# Fitting a minibinder to a GAF domain-containing protein

How does a small helical protein grip a surface where charged and nonpolar groups lie side by side? This site, on a GAF domain-containing protein from a Gemmatimonadaceae bacterium, mixes arginines with acidic and hydrophobic residues. The minibinder facing it has 63 residues.

Target sequence: MARPLLSFLRDDRGQDPEELVPTPQSMPIASANAARVGADSILAVRNAFEAQLRCGGLAAALAMLNERTRFRFTGLYRVAPPQLLNIALYDRENPTLSIAGAVCALTDTYCSIVYERGRAFRVSDAPAEVRLYAHPARDSVQSYAGVPVRLPGGNVLGTLCHFDGRPRIMPASELSVLREVAPFLVSWLRADD

Starting binder: MKKLEDWDEEDYFDALDDLIDEEGIDEKIINKIKVEIYKAPKEKYKEIAKKYGMLEYLLKREQ

A model of the two together, with the target as the first chain:
């Protein structure tokens, strides 16, 4: 049974519990005004993401998305059934590590659910989630939020996701951020053909 | 956007998860509702939500 999506959850740095005490999941700096205007906030995030993607590349853009949350990982994956191919991963505990090109079985991942449903999927506590009773990832990927990255015609090329080996809450607003920025990533999924 | 009667299992689960965070509904209650919905045909979903007192919350999310 292939588990490459899960292999990097074992961190040799050991107990780096990244203090969970500090900030909420939103932008730590402007937290007081984060609830001021939801639509303006999403537009601002989209524009910042597009600029970061253009100026700093994919890795920097994924890091920007990740830092909005407490999730350990943010990834971009190409779906090529029966396989899932990593295009890029940001691991906040190991930010210089690249696993680009790593392959795993699509069905061993929650990305299979996003692909088959053609819509976003999230779970805050996989061991407690009845839909995941028999899923191979439930014990090792305990939180996930993923959205499809699709062609204008609707075909799902891949997934953009946050995930963690620990339970984490994904606010609906952060799922909306993923949806909003996903269209910018289509070219990364096609260009690697 | 969708009327509640057109919601599928995934629509219900997404809305129920939002209730934990946005309304402070006890996660144990939400998980119990999810289990009943998971085992039930779609035609029973609204009845199950009503049984647990969640129908009003879900109607607000209908649009």
């Amino acid at each position: 049974m292939a588990r490459p999506l899960l292999s990097f959850l074992r961190d040799d740095r050991g107990q780096d519990p990244e203090e969970l005490v500090p900030t909420p999941q939103s932008m730590p700096i402007a937290s007081a005004n984060a609830a001021r205007v939801g639509a303006d906030s999403i537009l601002a995030v989209r524009n910042a993401f597009e600029a970061q993607l253009r100026c700093g590349g994919l890795a920097a853009a994924l890091a920007m998305l990740n830092e909005r949350t407490r999730f350990r990982f943010t990834g971009l994956y190409r779906v090529a059934p029966p396989q899932l191919l990593n295009i890029a991963l940001y691991d906040r505990e190991n930010p210089t590590l690249s696993i680009a090109g790593a392959v795993c079985a699509l069905t061993d991942t929650y990305c299979s659910i996003v692909y088959e449903r053609g819509r976003a999927f999230r779970v805050s506590d996989a061991p407690a989630e009845v839909r995941l009773y028999a899923h191979p990832a439930r014990d090792s990927v305990q939180s996930y939020a993923g959205v499809p990255v699709r062609l204008p015609g609707g075909n799902v090329l891949g997934t953009l996701c946050h995930f963690d080996g620990r339970p984490r809450i994904m606010p609906a607003s952060e799922l909306s951020v993923l949806r909003e920025v996903a269209p910018f990533l289509v070219s990364w999924l096609r260009a690697d053909d | 956007m969708k009327k509640l009667e057109d919601w599928d299992e995934e629509d219900y689960f997404d809305a129920l998860d939002d209730l934990i965070d946005e309304e402070g509904i006890d996660e144990k209650i939400i998980n119990k509702i999810k289990v009943e919905i998971y085992k039930a045909p779609k035609e029973k979903y609204k009845e199950i939500a009503k049984k647990y007192g969640m129908l009003e919350y879900l109607l607000k999310r209908e649009q």

All structures and binding outcomes here come from computed predictions of the interface, not from measurement. Each candidate adds mutations to the working design, the best binder so far, and is compared with it.

## E27L/I29K

Is binding impaired by E27L/I29K?

Result: Not at all; predicted binding is greatly enhanced. On binder helix 2, E27 sits near the target's similarly charged D125, whereas L27 rests against target S124. Position 29 makes no steady contact before or after. Elsewhere, binder D14 gains a salt bridge to target R117, and binder I20 meets target I169. Relief of charge repulsion plausibly helps, though neither mutation is tested alone. Both enter the working design.

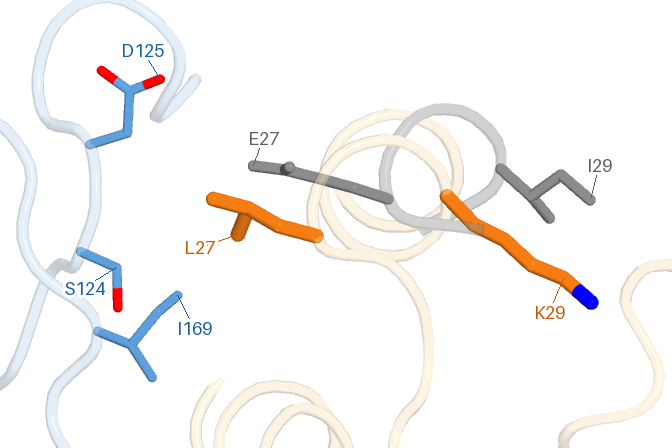
E27L/I29K near target S124, D125 and I169, with old side chains gray, new ones orange and target residues blue. The close-ups each come from a single predicted structure, whose polar contacts are dashed; only those that persist from model to model count as bonds in the text.

## F13M/N31H

Weaker or stronger: the binder with F13M/N31H?

Result: Neither, by prediction. On binder helix 1, F13 lies against target V130 and R131, while methionine keeps only R131. On helix 2, H31 touches target A128 as asparagine does. A flexible, nonpolar methionine may be an adequate substitute for the ring. The working design stays.

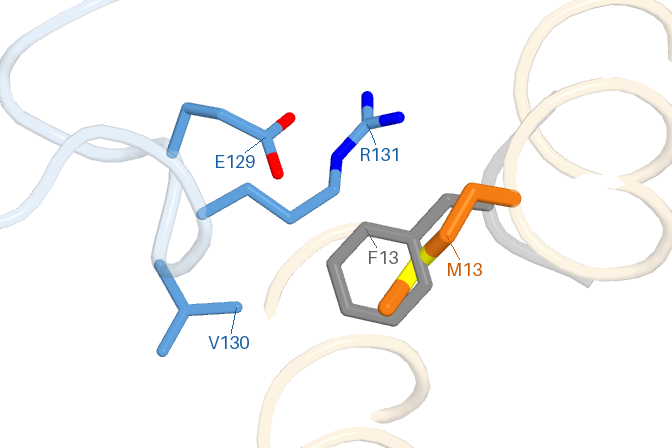
F13M beside target E129, V130 and R131.

## E22Q/K34R

Imagine the working design with only E22Q/K34R changed. How would its affinity compare?

Result: Predicted affinity is much lower. Q22, on binder helix 1, loses the glutamate's contact with target A172. R34, on helix 2, keeps the lysine's salt bridge to target E129 but no longer nestles against it, and remains near the target's positive R131. Lost packing at either position could be responsible. Neither mutation is kept.

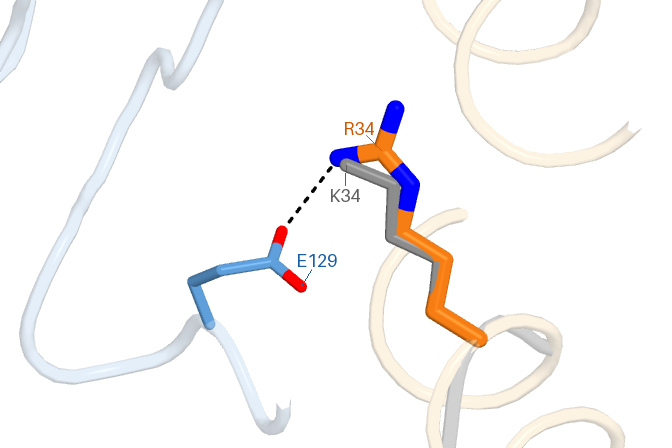
K34R and target E129, with the old binder laid onto the new pose.

## F13Y/L27Y

Does F13Y/L27Y damage binding to the target?

Result: It does; modelled binding suffers badly. Binder Y13 retains target R131 but loses V130, and binder Y27 leaves target S124 for P24 and D125. The pose shifts, suggesting that these larger, hydroxyl-bearing side chains do not both fit the earlier arrangement. The candidate is dropped.

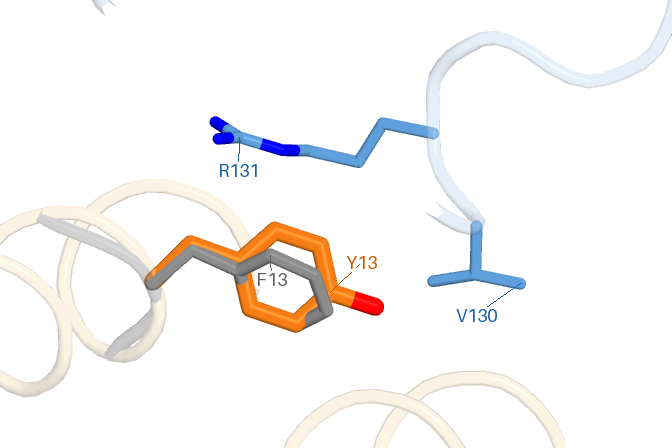
F13Y near target V130 and R131, with the old binder overlaid on the new pose.

## F13W/L27I

Would F13W/L27I be a gain or a loss for binding?

Result: A large predicted loss. Binder W13 reaches target E129 as well as V130 and R131, but binder I27 only grazes target S124, and the pose moves. The bulky indole or isoleucine's branch near the backbone may disturb the fit. Both are discarded.

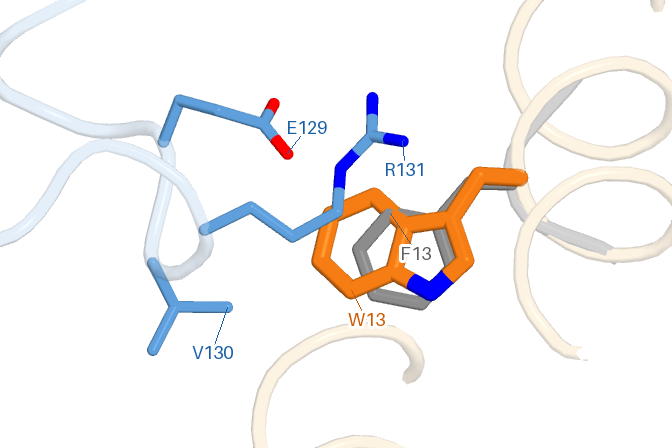
F13W with target E129, V130 and R131, the old binder superimposed on the new pose.

## D14G/L27F

What is the likely effect of D14G/L27F?

Result: A severe loss in binding is expected. In the working design, D14 on helix 1 pairs with target R117 and R119, and binder L27 touches target S124. The candidate cannot be placed reliably, so its contacts are unknown. Glycine removes a charge and tends to loosen helices, while phenylalanine adds bulk; either could matter. Neither is kept.

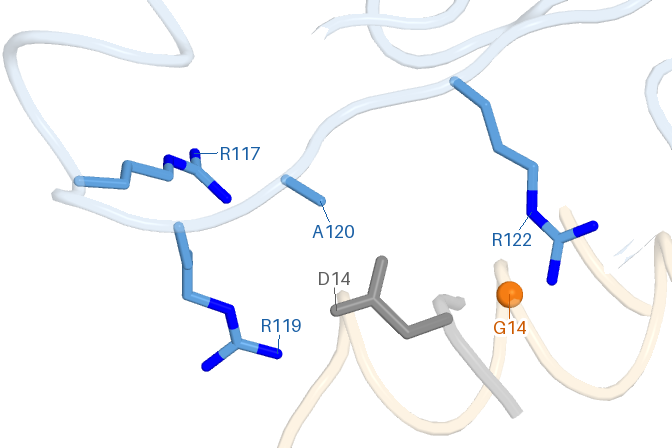
D14G with target R117, R119, A120 and R122.

## D21E/N31H

Is binding impaired by D21E/N31H?

Result: Yes, predicted binding is impaired. On binder helix 1, D21 touches target P171 and hydrogen-bonds to the backbone of A172; the longer glutamate loses that bond. Binder H31 now meets target T23 and P24 and bonds to the A128 backbone. The pose shifts, and binder D14 loses its salt bridges. Because N31H is tolerated alongside F13M, suspicion leans toward D21E, without proof. The working design stands.

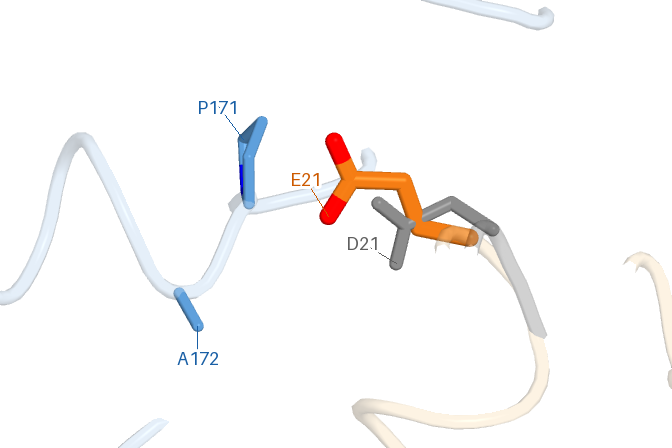
D21E near target P171 and A172, with the old binder laid onto the new pose.

## E9R/D21S

Weaker or stronger: the binder with E9R/D21S?

Result: Stronger, by prediction. Binder S21 preserves both the contact with target P171 and the hydrogen bond to the A172 backbone, so a short polar group seems sufficient without a charge. Position 9, also on helix 1, only brushes target R131 before and after. Binder E10 gains a salt bridge to that arginine while losing some packing against target R117. The credit cannot be divided, and both mutations join the working design.

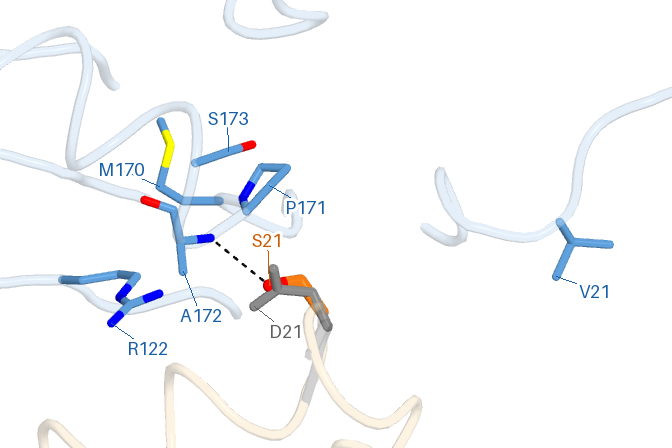
D21S among target residues including R122, P171 and A172.

## R9H/F13Y

Imagine a binder that differs from the working design only by R9H/F13Y. How would its affinity compare?

Result: Computed affinity is far lower. Binder H9 has no steady contact, Y13 loses target V130, and binder Y38 loses target R131. Both candidates carrying F13Y fare poorly, yet methionine gives up V130 without evident cost. Tyrosine's hydroxyl on a rigid ring may therefore be the trouble, although F13Y is never isolated. The pair is set aside.

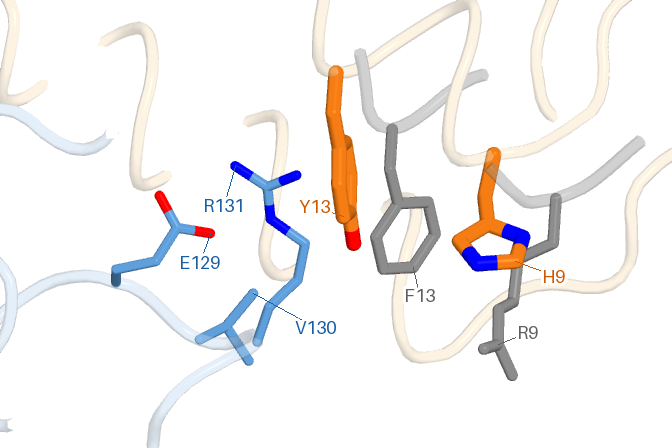
F13Y and R9H near target E129, V130 and R131.

## E10D/V35T

Does E10D/V35T damage binding?

Result: It does not; predicted binding is stable. On binder helix 1, D10 keeps the salt bridges to target R117 and R131, adding packing against R117 and a backbone hydrogen bond with R119. On helix 2, the more polar T35 hardly reaches target V130, which valine contacts. The effects may be small or may cancel. The working design is unchanged.

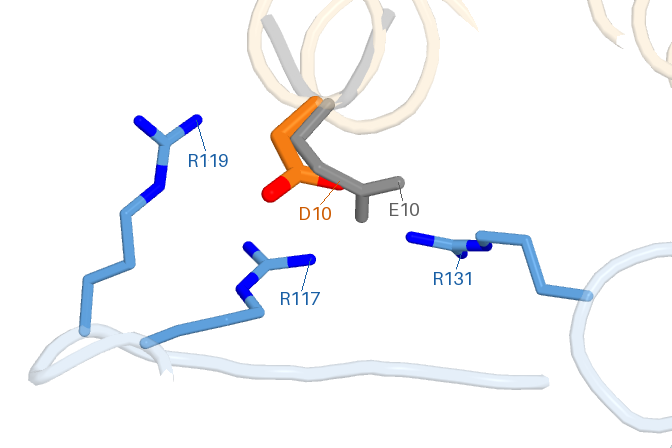
E10D with target R117, R119 and R131.

## R9Q/N31V

Would R9Q/N31V be a gain or a loss for binding?

Result: A predicted loss. Binder Q9 gives up arginine's glancing contact with target R131, while binder V31 still touches target A128. The pair removes a positive charge and puts a weak helix former in helix 2, but the contacts do not clearly explain the decline. Neither mutation is retained.

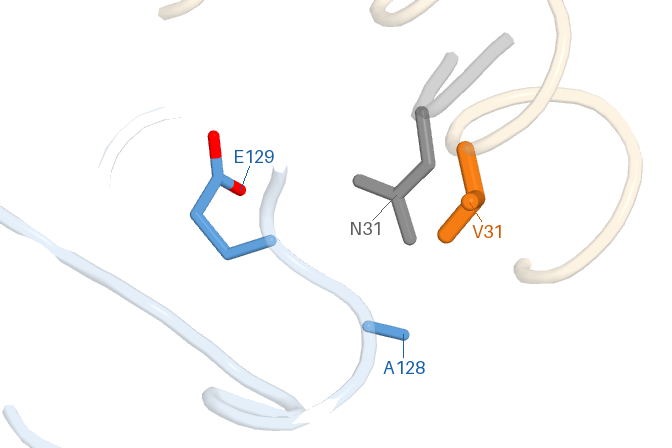
N31V beside target A128 and E129.

## D11E/D14G

What is the likely effect of D11E/D14G?

Result: A large loss in modelled binding. On binder helix 1, E11 loses aspartate's salt bridge to target R119 despite keeping the charge. Binder G14 forfeits the bridges to target R117 and R119 and only skims R122. Farther along, binder S21 and E22 lose their hold on target A172. Lost charge pairing is a reasonable explanation, perhaps compounded by a looser helix. The candidate is dropped.

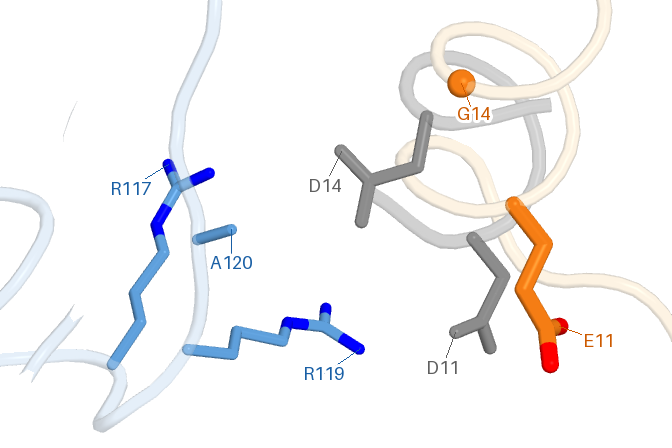
D14G and D11E near target R117, R119 and A120.

## D17W/D18I

Is binding impaired by D17W/D18I?

Result: Yes, severely, according to the prediction. On binder helix 1, D17 lies against target R122 and pairs with R131, while binder D18 pairs with target R122 and touches A172. No reliable pose emerges for the candidate. Hydrophobic replacements presumably deprive these arginines of favorable partners. The aspartates stay.

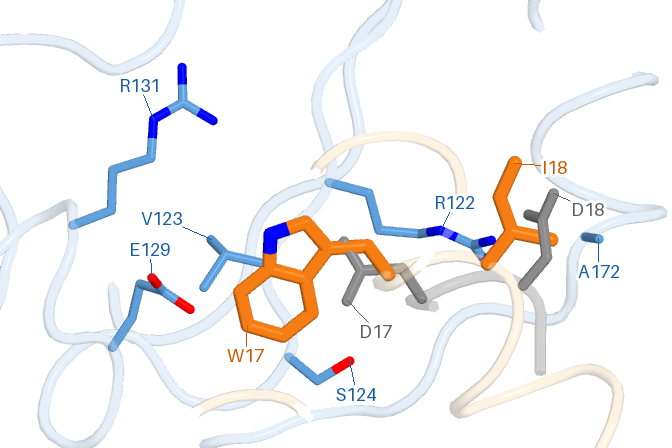
D17W/D18I with target residues including R122, E129, R131 and A172.

## E10D/M54V

Weaker or stronger: the binder with E10D/M54V?

Result: Neither; predicted binding is about the same. Binder D10 again pairs with target R117 and R131, suggesting that either acid can serve here. Position 54, on binder helix 4, has no steady target contact as methionine or valine. The pair is not carried forward.

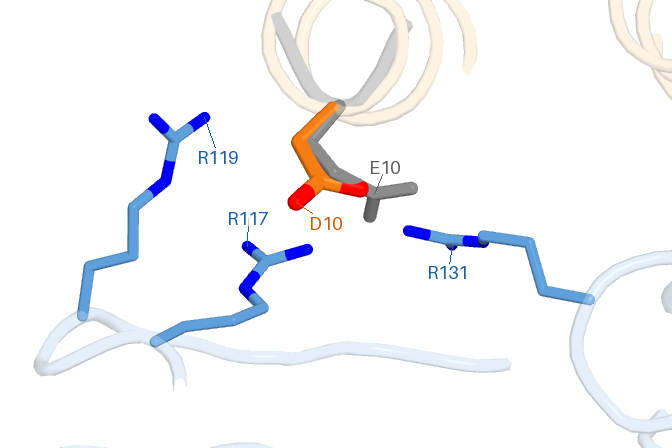
E10D near target R117, R119 and R131, with the old binder overlaid on the new pose.

## E10D/Q63E

Imagine adding only E10D/Q63E to the working design. How would its affinity compare?

Result: Expected affinity is roughly unchanged. Binder D10 preserves the glutamate's salt bridges to target R117 and R131. Position 63, in the binder's terminal loop, makes no lasting contact either way, so its new charge probably contributes little. The working design stays.

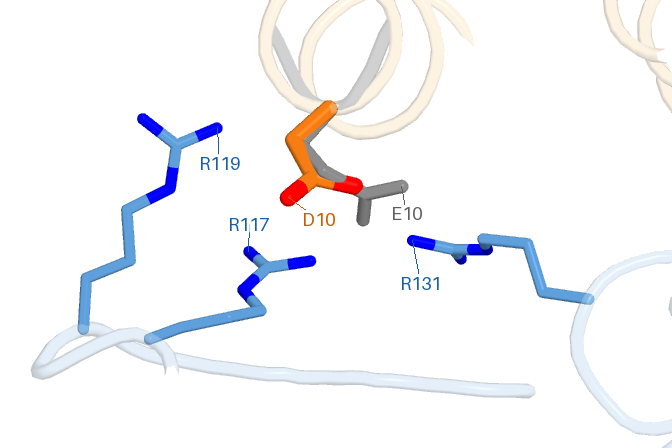
E10D beside target R117, R119 and R131.

## The final design and what the target wants

The best design carries E9R/D21S/E27L/I29K. It is predicted to bind far better than the starting binder, with a confidently modelled interface.

Final sequence: MKKLEDWDREDYFDALDDLISEEGIDLKKINKIKVEIYKAPKEKYKEIAKKYGMLEYLLKREQ

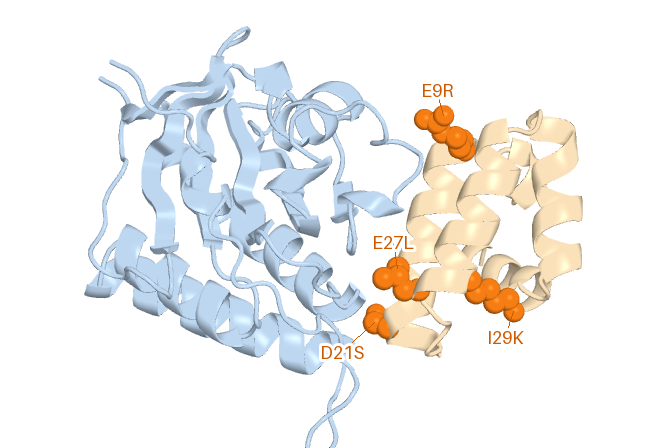
The final complex, with the target pale blue, the binder pale orange and side chains that differ from the start as orange spheres.

The predictions favor an acidic face on binder helix 1, where E10, D11, D14, D17 and D18 meet the target's R117, R119, R122 and R131. Binder position 10 accepts either acid. Farther along, binder I20 covers target I169, binder E22 touches target A172, and position 21 appears to suit a short hydrogen-bonding residue such as serine.

They also favor nonpolar contact around target V130 and R131, supplied by binder F13, V35 and Y38, with methionine apparently tolerated at 13 and threonine at 35. On helix 2, the preferred arrangement places leucine at 27 against target S124, N31 against target A128, and lysine at 34 against target E129.

The predictions argue against glycine at binder position 14, hydrophobic replacement of 17 and 18, tyrosine or tryptophan at 13, and acidic or aromatic residues at 27. Even the conservative D11E, D21E, L27I and K34R appear in losing candidates. Since all mutations come in pairs, these individual preferences remain inferences, but they suggest that side-chain length and shape matter here along with charge.